The target was the ASC-1 transcription coactivator.

Target sequence (possibly a single domain): MTIHEIKLDRKWFDRVANGTKRVEIRRADRDYQIGDQLVMREYEITILADRYTEREVTVDVTHVLYNVPGLSADYVALSISNPRVDEPGESATTEGDSQ

Starting nanobody, numbered sequentially rather than by an antibody scheme: EVQLVESGGGVVQPGGSLRLSCAASGFTSFSGRMYWYRQAAGIERELIASISYSGDALYVDSVKGRFTISRDNSENTMYLQMNSLRAEDTGLYYCAKSLGGVVPPPPGDSPPGKVWGQGTLVTVSS

Predicted complex (target, then binder):
Amino acid sequence: MTIHEIKLDRKWFDRVANGTKRVEIRRADRDYQIGDQLVMREYEITILADRYTEREVTVDVTHVLYNVPGLSADYVALSISNPRVDEPGESATTEGDSQ
Amino acid sequence: EVQLVESGGGVVQPGGSLRLSCAASGFTSFSGRMYWYRQAAGIERELIASISYSGDALYVDSVKGRFTISRDNSENTMYLQMNSLRAEDTGLYYCAKSLGGVVPPPPGDSPPGKVWGQGTLVTVSS
């Protein structure tokens, strides 16, 4: 069991975080196994630049699907569960903007 | 300038304990996940533990039950308590922290890069 860090496009973040998106399609560029953890760091692409937003969600890998019709041999489908969200400023900030 | 400084490394006998510290300075916010990596001679750095800002800790199997990661957000410091040390735990231990803000896109699925400390040496010798 190990920990994988991957980026997560902002357009999918909330669905992973609230548990409605339960599958990740990823390039098989690392050895994903059942019981592994994914630390998924939110990433947004803007017209001017790419940007790490500092939100993240951690999930458990519960299944690894590969080598099936309709999925490229270079990709896996990961079943995910148990999302745990971490955000900037989650600790108590008394007043004013935090930065 | 942002900086991470590790301390607490040393020489210890098998079965012994050490506590590593990582002091962060120069960051506009201490939020974000922090990490402990280690590097044995001739091997790439490996992630061994990480902790989110809110305290959610993750460990690789080789250290589970023996190592404890923690952070003190009021002191901008992360710790690694290492118990039941073994010869295979010998190596350089690096603290790392997520970069925020505007970054070049990394290749593939990898996240943006990290700020790294210089490392602290842990030697477990019989």

All structures and binding outcomes here were predicted from modelled interfaces, not measured.

## Design 1: Ser31, Ser54 and Tyr59

The nanobody mutations Ser31Gly, Ser54Tyr and Tyr59Phe were predicted to impair binding severely. Ser31 had hydrogen-bonded to target Glu54 and rested against target Pro88, Ser54 had hydrogen-bonded to target Asp86, and Tyr59 had only grazed target Ile3. Lost hydrogen bonds or crowding near Asp86 could be responsible, but the variant could not be placed reliably. The starting nanobody remained the current lead.

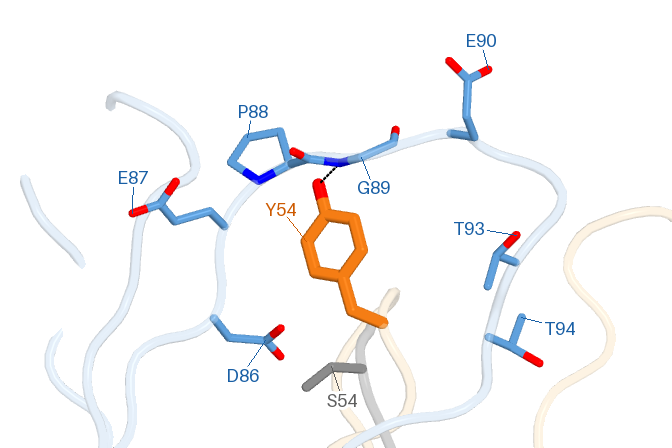
Ser54Tyr near target Asp86, Glu87 and Pro88, with the old side chain gray, the new one orange and target residues blue. Only one of the repeated predictions is pictured each time, with dashes for its possible hydrogen bonds; the text goes by what most predictions agree on, which may be fewer bonds.

## Design 2: Ser98 and Lys114

Ser98Trp with Lys114His left predicted binding essentially unchanged. Position 98 exchanged a hydrogen bond to target Arg41 for packing against target Arg41 and Glu56, while the salt bridge from position 114 to target Glu5 became a hydrogen bond. Added packing may have offset weaker charge pairing. The pair was not adopted.

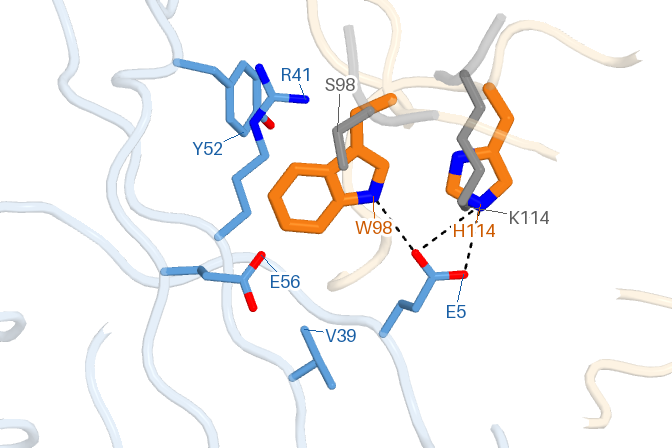
Ser98Trp and Lys114His with target Glu5, Arg41 and Glu56.

## Design 3: Leu58 and Ser110

With Leu58Asn and Ser110Asp, the modelled interaction got much weaker, and both were dropped. Leu58 had nestled against target Ile3, Gln37 and Thr58, whereas Ser110 had only brushed target Lys7 and Arg30. Polar asparagine may be a poor substitute for leucine's nonpolar surface, though no dependable complex emerged to show this.

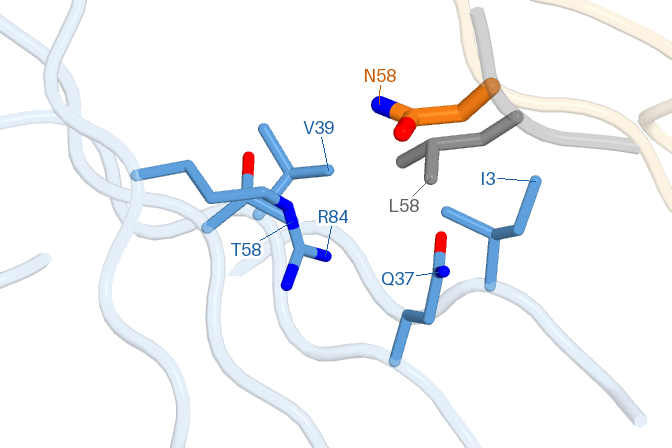
Leu58Asn beside target Ile3, Gln37 and Thr58.

## Design 4: Arg33 and Ser98

Arg33Gly plus Ser98Ile was predicted to impair binding greatly and was discarded. Arg33 had formed a salt bridge with target Glu56, hydrogen-bonded to target Thr58 and lain against target Val39. Ser98 had hydrogen-bonded to target Arg41. Neither replacement can make polar side-chain contacts, a plausible cause, although the variant's binding position was uncertain.

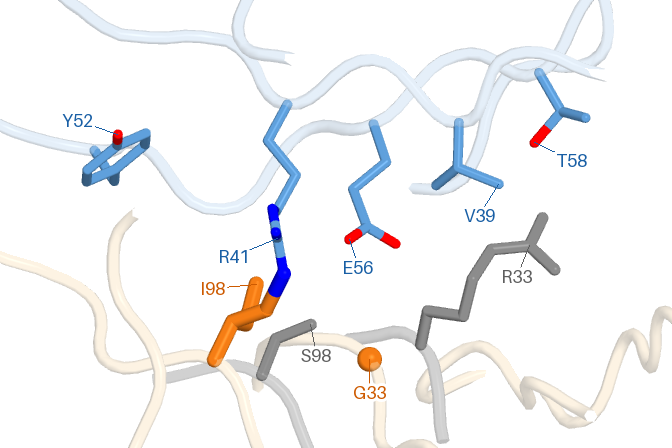
Arg33Gly and Ser98Ile with target Val39, Arg41, Glu56 and Thr58.

## Design 5: Ser31 and Ser98

Ser31Tyr and Ser98Trp were predicted to improve binding, and this design became the current lead. Tyr31 lay against target Glu54 and Pro88, giving up serine's hydrogen bond. Trp98 covered target Glu5, Val39 and Arg41 and hydrogen-bonded to Glu5. The nanobody shifted, and its Ser52 lost a hydrogen bond to target Asp86. Broader aromatic packing probably helped, but neither mutation was tested alone.

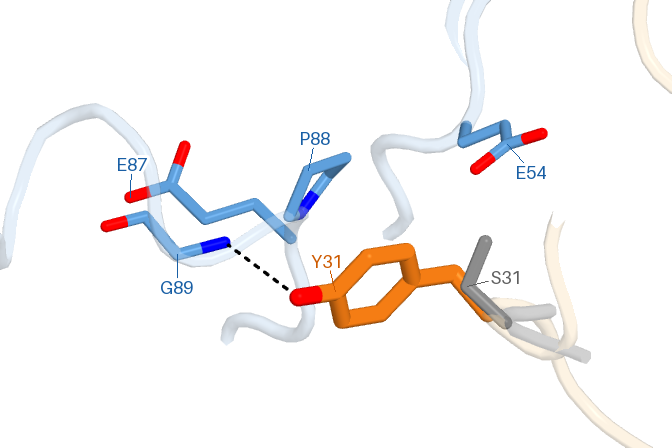
Ser31Tyr next to target Glu54 and Pro88.

## Design 6: Tyr31 and Arg33

Tyr31Ile and Arg33Tyr made the modelled interaction far weaker, so the current lead stood. They removed the ring lying on target Glu54 and Pro88 and the positive charge paired with target Glu56. Tyrosine cannot replace that salt bridge, but with two changes and no trustworthy bound structure, the cause stayed unresolved.

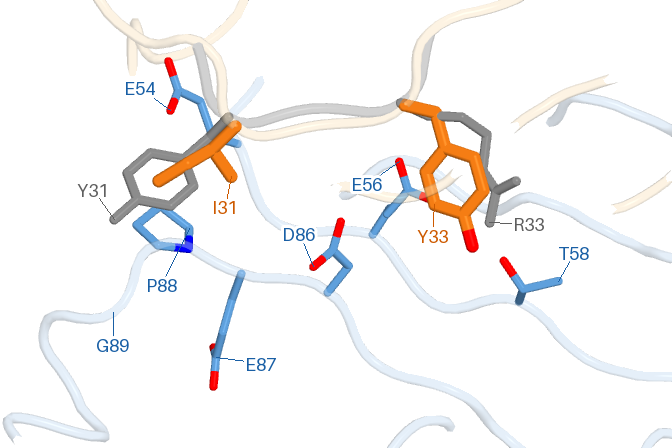
Arg33Tyr and Tyr31Ile, overlaid on the earlier design's pose, near target Glu54, Glu56 and Pro88.

## Design 7: Pro111

Pro111Val strengthened the modelled interaction and was carried forward. In the nanobody's third binding loop, CDR3, proline had touched target Glu5 and Ile6. Valine reached target Ile6, Lys7, Arg41 and Tyr52, and nanobody Trp98 also gained contact with that tyrosine. This wider packing apparently outweighed a lost hydrogen bond from nanobody Ser110 to target Arg30 and the approach of nanobody Arg33 to the similarly charged target Arg41.

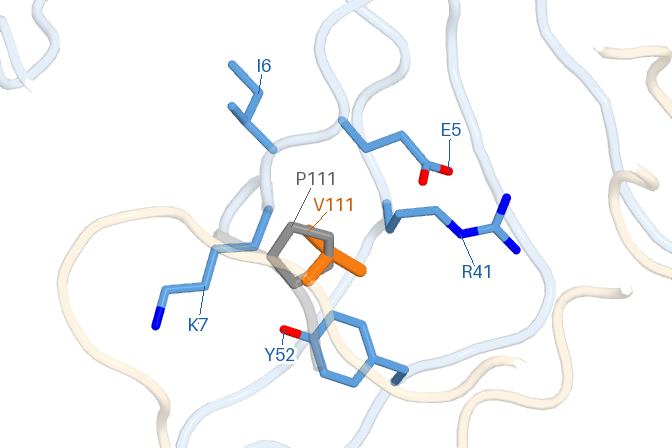
Pro111Val among target Ile6, Lys7, Arg41 and Tyr52.

## Design 8: Tyr35 and Pro112

Together, Tyr35Phe and Pro112Gly were predicted to improve binding, and both were kept. Phe35 still leaned on target Glu5 without tyrosine's hydrogen bond, while nanobody Tyr37 and Trp98 gained hydrogen bonds to that glutamate. Position 112 traded packing against target Tyr52 for backbone hydrogen bonds to target Arg41 and Tyr52, perhaps allowed by glycine's flexibility.

The nanobody also moved, bringing Tyr31 against target Ala92 but breaking the links from Tyr53 to target Asp86 and from Asp56 to target Arg84. The gain could not be assigned to either mutation.

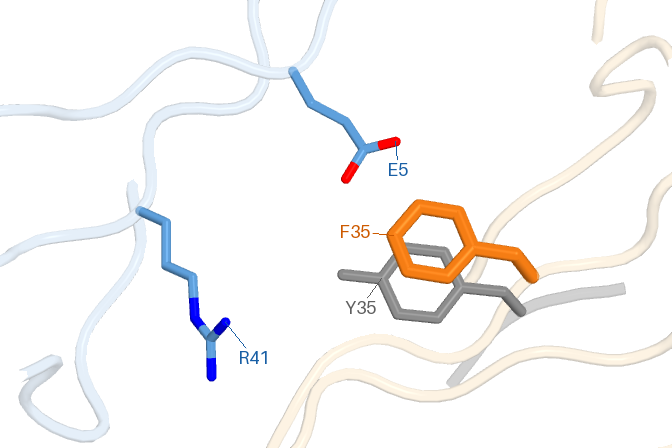
Tyr35Phe with target Glu5 and Arg41.

## Design 9: Asp56, Leu99 and Val102

After Asp56Asn, Leu99Arg and Val102Ile, the modelled interaction was about as strong as before, and the current lead was retained. Position 56 lost its faint contact with target Thr58 and Arg84. Arg99 preserved a backbone hydrogen bond to target Arg41 and reached target Gln99, and Ile102 newly met target Ala49. CDR3 gained backbone pairing with target Asp50 and Tyr52, possibly cancelled by losses at target Lys7, Gln37 and Thr58.

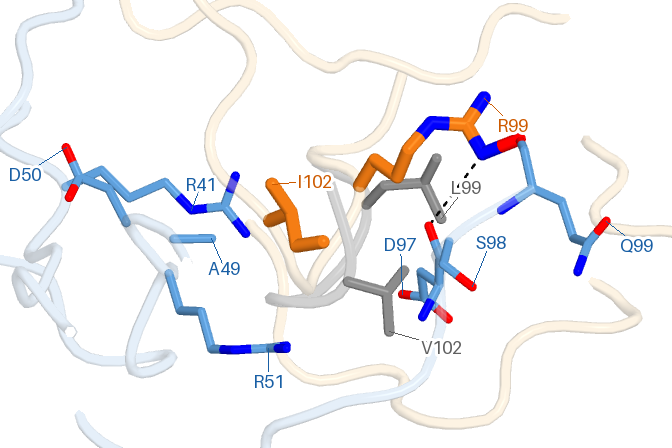
Leu99Arg and Val102Ile near target Arg41, Ala49 and Gln99.

## Design 10: Ser52

Ser52Gly was predicted to impair binding, leaving the current lead in place. This CDR2 serine had touched and hydrogen-bonded to target Asp86, which glycine scarcely reached. Nanobody Tyr53 regained a backbone hydrogen bond to Asp86, but that seemingly did not make up for the missing hydroxyl and lost contacts with target Lys7, Gln37 and Thr58.

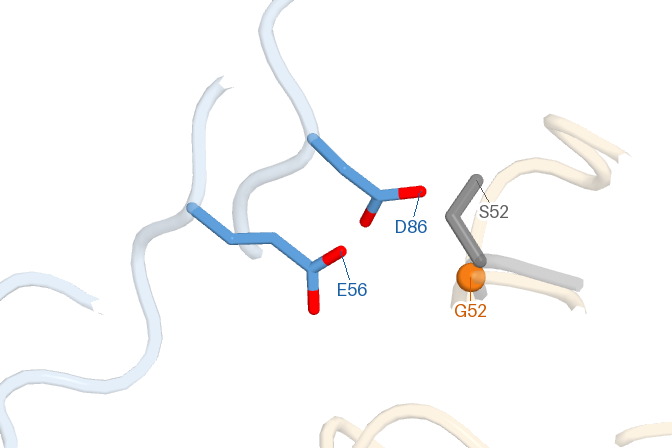
Ser52Gly beside target Glu56 and Asp86.

## Design 11: Ser52, Asp56 and Leu99

Combining Ser52Gly, Asp56Asn and Leu99Arg made the modelled interaction stronger, and all three entered the current lead. Gly52 again made little contact, and Arg99 kept the backbone bond to target Arg41. Asn56, however, now hydrogen-bonded to target Asp86 and the backbone of target Val85. Nanobody Arg33 gained a salt bridge to Asp86, and Tyr53 engaged target Asp86 and Pro88, although some contacts with target Glu5, Thr58 and Ala92 disappeared.

These mutations had brought no predicted gain in designs 9 and 10, which suggests cooperation. Removing the serine side chain may have let a neutral asparagine settle against Asp86, where aspartate would be repelled.

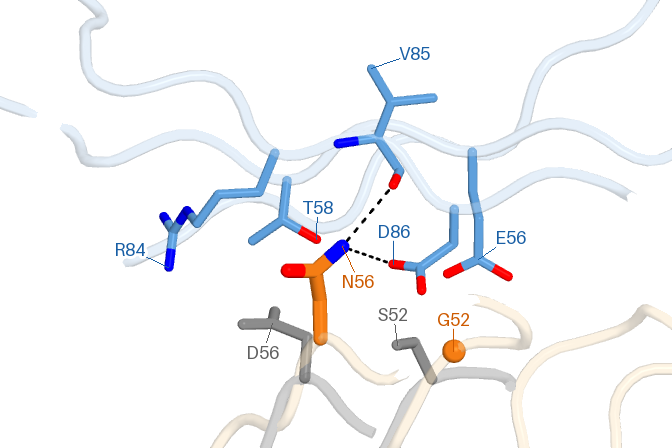
Asp56Asn and Ser52Gly with target Arg84, Val85 and Asp86.

## Design 12: Arg33 and Trp98

Arg33Gly with Trp98Ser was predicted to impair binding sharply and was rejected. Arg33 had bridged target Glu56 and Asp86, while Trp98 had spread across target Glu5, Val39, Arg41 and Glu56. Stripping both large side chains probably hollowed out the interface, though the variant yielded no reliable binding arrangement.

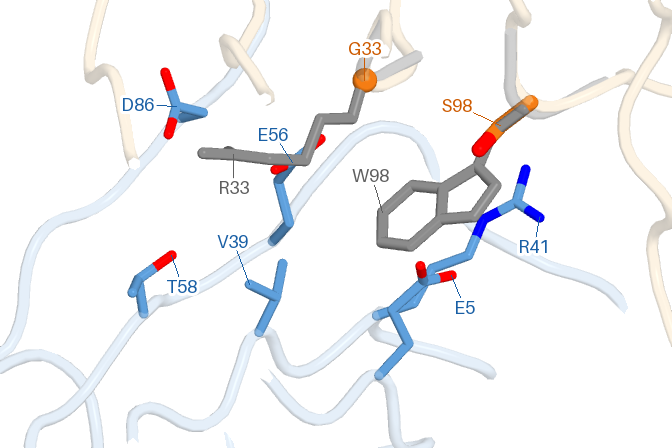
Trp98Ser and Arg33Gly, overlaid on the earlier design's pose, with target Glu5, Val39, Glu56 and Asp86.

## Design 13: Ser110

Ser110Arg made no appreciable difference to predicted binding and was not kept. Like serine, arginine only skimmed target Lys7, Arg30 and Tyr52, so its extra length and charge apparently had little to act on.

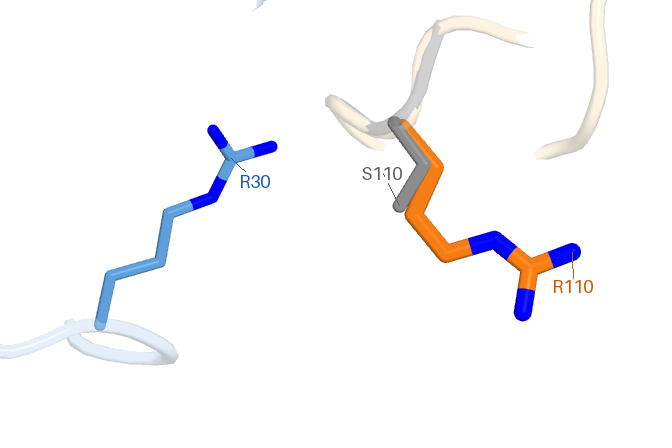
Ser110Arg near target Arg30.

## Design 14: Trp98

Trp98Asn weakened the modelled interaction, so tryptophan stayed. Asparagine preserved the hydrogen bond to target Glu5 and contact with target Arg41, but lost the packing against target Glu5, Val39 and Glu56. Nanobody Asp109 also lost contacts with target Ile6, Lys7 and Arg26, despite gains elsewhere. The result suggests that the broad indole ring mattered beyond its hydrogen bond.

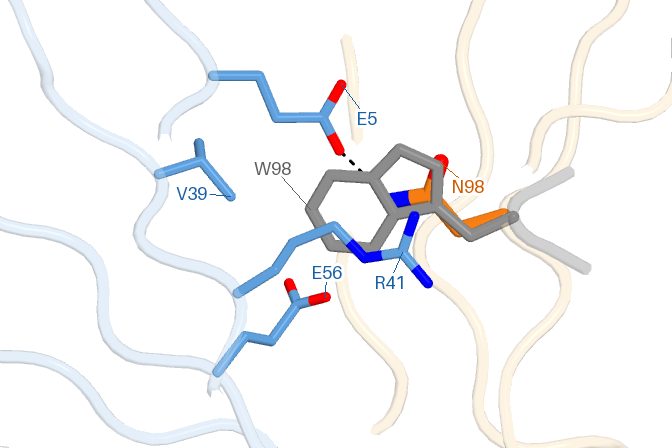
Trp98Asn among target Glu5, Val39, Arg41 and Glu56.

## Design 15: Phe30 and Asn56

Phe30Trp and Asn56Ile were predicted to impair binding and were set aside. Neither residue at position 30 made lasting contact with the target. Ile56 lay against target Arg84, Val85 and Asp86 without asparagine's hydrogen bonds, and nanobody Arg33 lost its salt bridge to Asp86. Disruption of this polar network is the likelier cause, though an indirect effect of Trp30 remains possible.

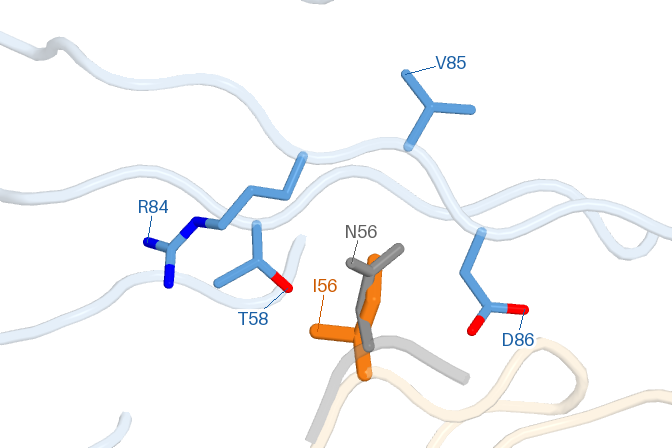
Asn56Ile beside target Arg84, Val85 and Asp86.

## Design 16: Pro105

With Pro105Gln, the modelled interaction held roughly steady, and proline was retained. Proline had rested on target Lys7, Asp50 and Tyr52. Glutamine instead met target Ala49, hydrogen-bonded to target Asp50 and paired with the backbone of target Leu48. Elsewhere, nanobody Gly112 gained a hydrogen bond to target Tyr52 as Trp98 lost one to target Glu5, so the exchanges appeared to balance.

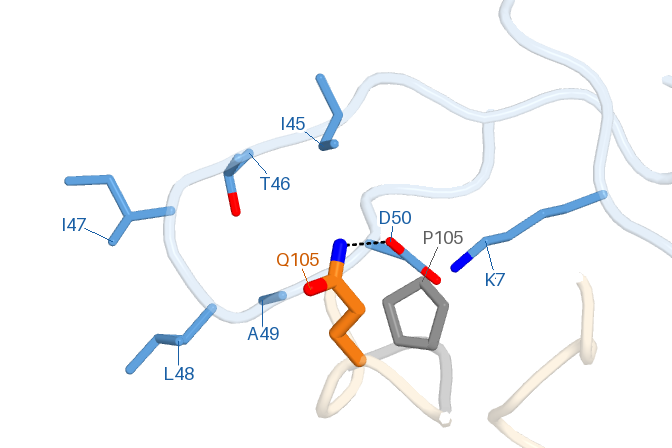
Pro105Gln with target Lys7, Leu48, Ala49 and Asp50.

## The overall best design

Design 11 was the best overall and was predicted to bind far more strongly than the starting nanobody. It carried Ser31Tyr, Tyr35Phe, Ser52Gly, Asp56Asn, Ser98Trp, Leu99Arg, Pro111Val and Pro112Gly.

Final sequence: EVQLVESGGGVVQPGGSLRLSCAASGFTSFYGRMFWYRQAAGIERELIASIGYSGNALYVDSVKGRFTISRDNSENTMYLQMNSLRAEDTGLYYCAKWRGGVVPPPPGDSVGGKVWGQGTLVTVSS

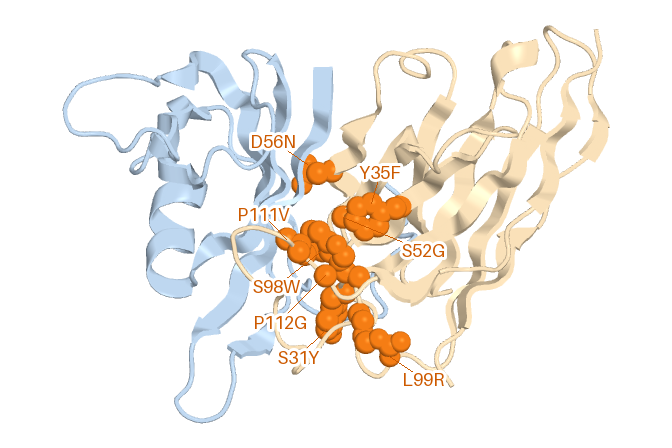
The whole final complex, with the target pale blue, the nanobody pale orange and side chains that differ from the start as orange spheres.

## What this target wants from a binder

The predictions favored broad packing across the target's strands. Tryptophan at nanobody position 98 covered target Glu5, Val39, Arg41 and Glu56, and valine at 111 fitted against target Ile6, Arg41 and Tyr52. Nanobody Tyr31, Phe35 and Gly112 were favored as parts of paired changes, while nonpolar Leu47 and Leu58 covered target Ile3.

Around the target's acidic residues, the models favored positive charges and hydrogen-bond donors: Arg33 between target Glu56 and Asp86, Lys114 at target Glu5, and Asn56 with the CDR2 backbone around target Asp86. Nanobody Asp109 supplied the opposite charge for target Arg26, and the CDR3 backbone bonded to target Lys7 and Tyr52.

The predictions argued against shrinking Trp98, making position 56 hydrophobic, or introducing Gly52 alone, since it was favored only alongside Asn56 and Arg99. Every design that replaced Arg33, Ser54 or Leu58 was predicted to bind far more weakly, although each also carried other mutations. Glutamine at 105 and arginine at 110 were tolerated without predicted benefit.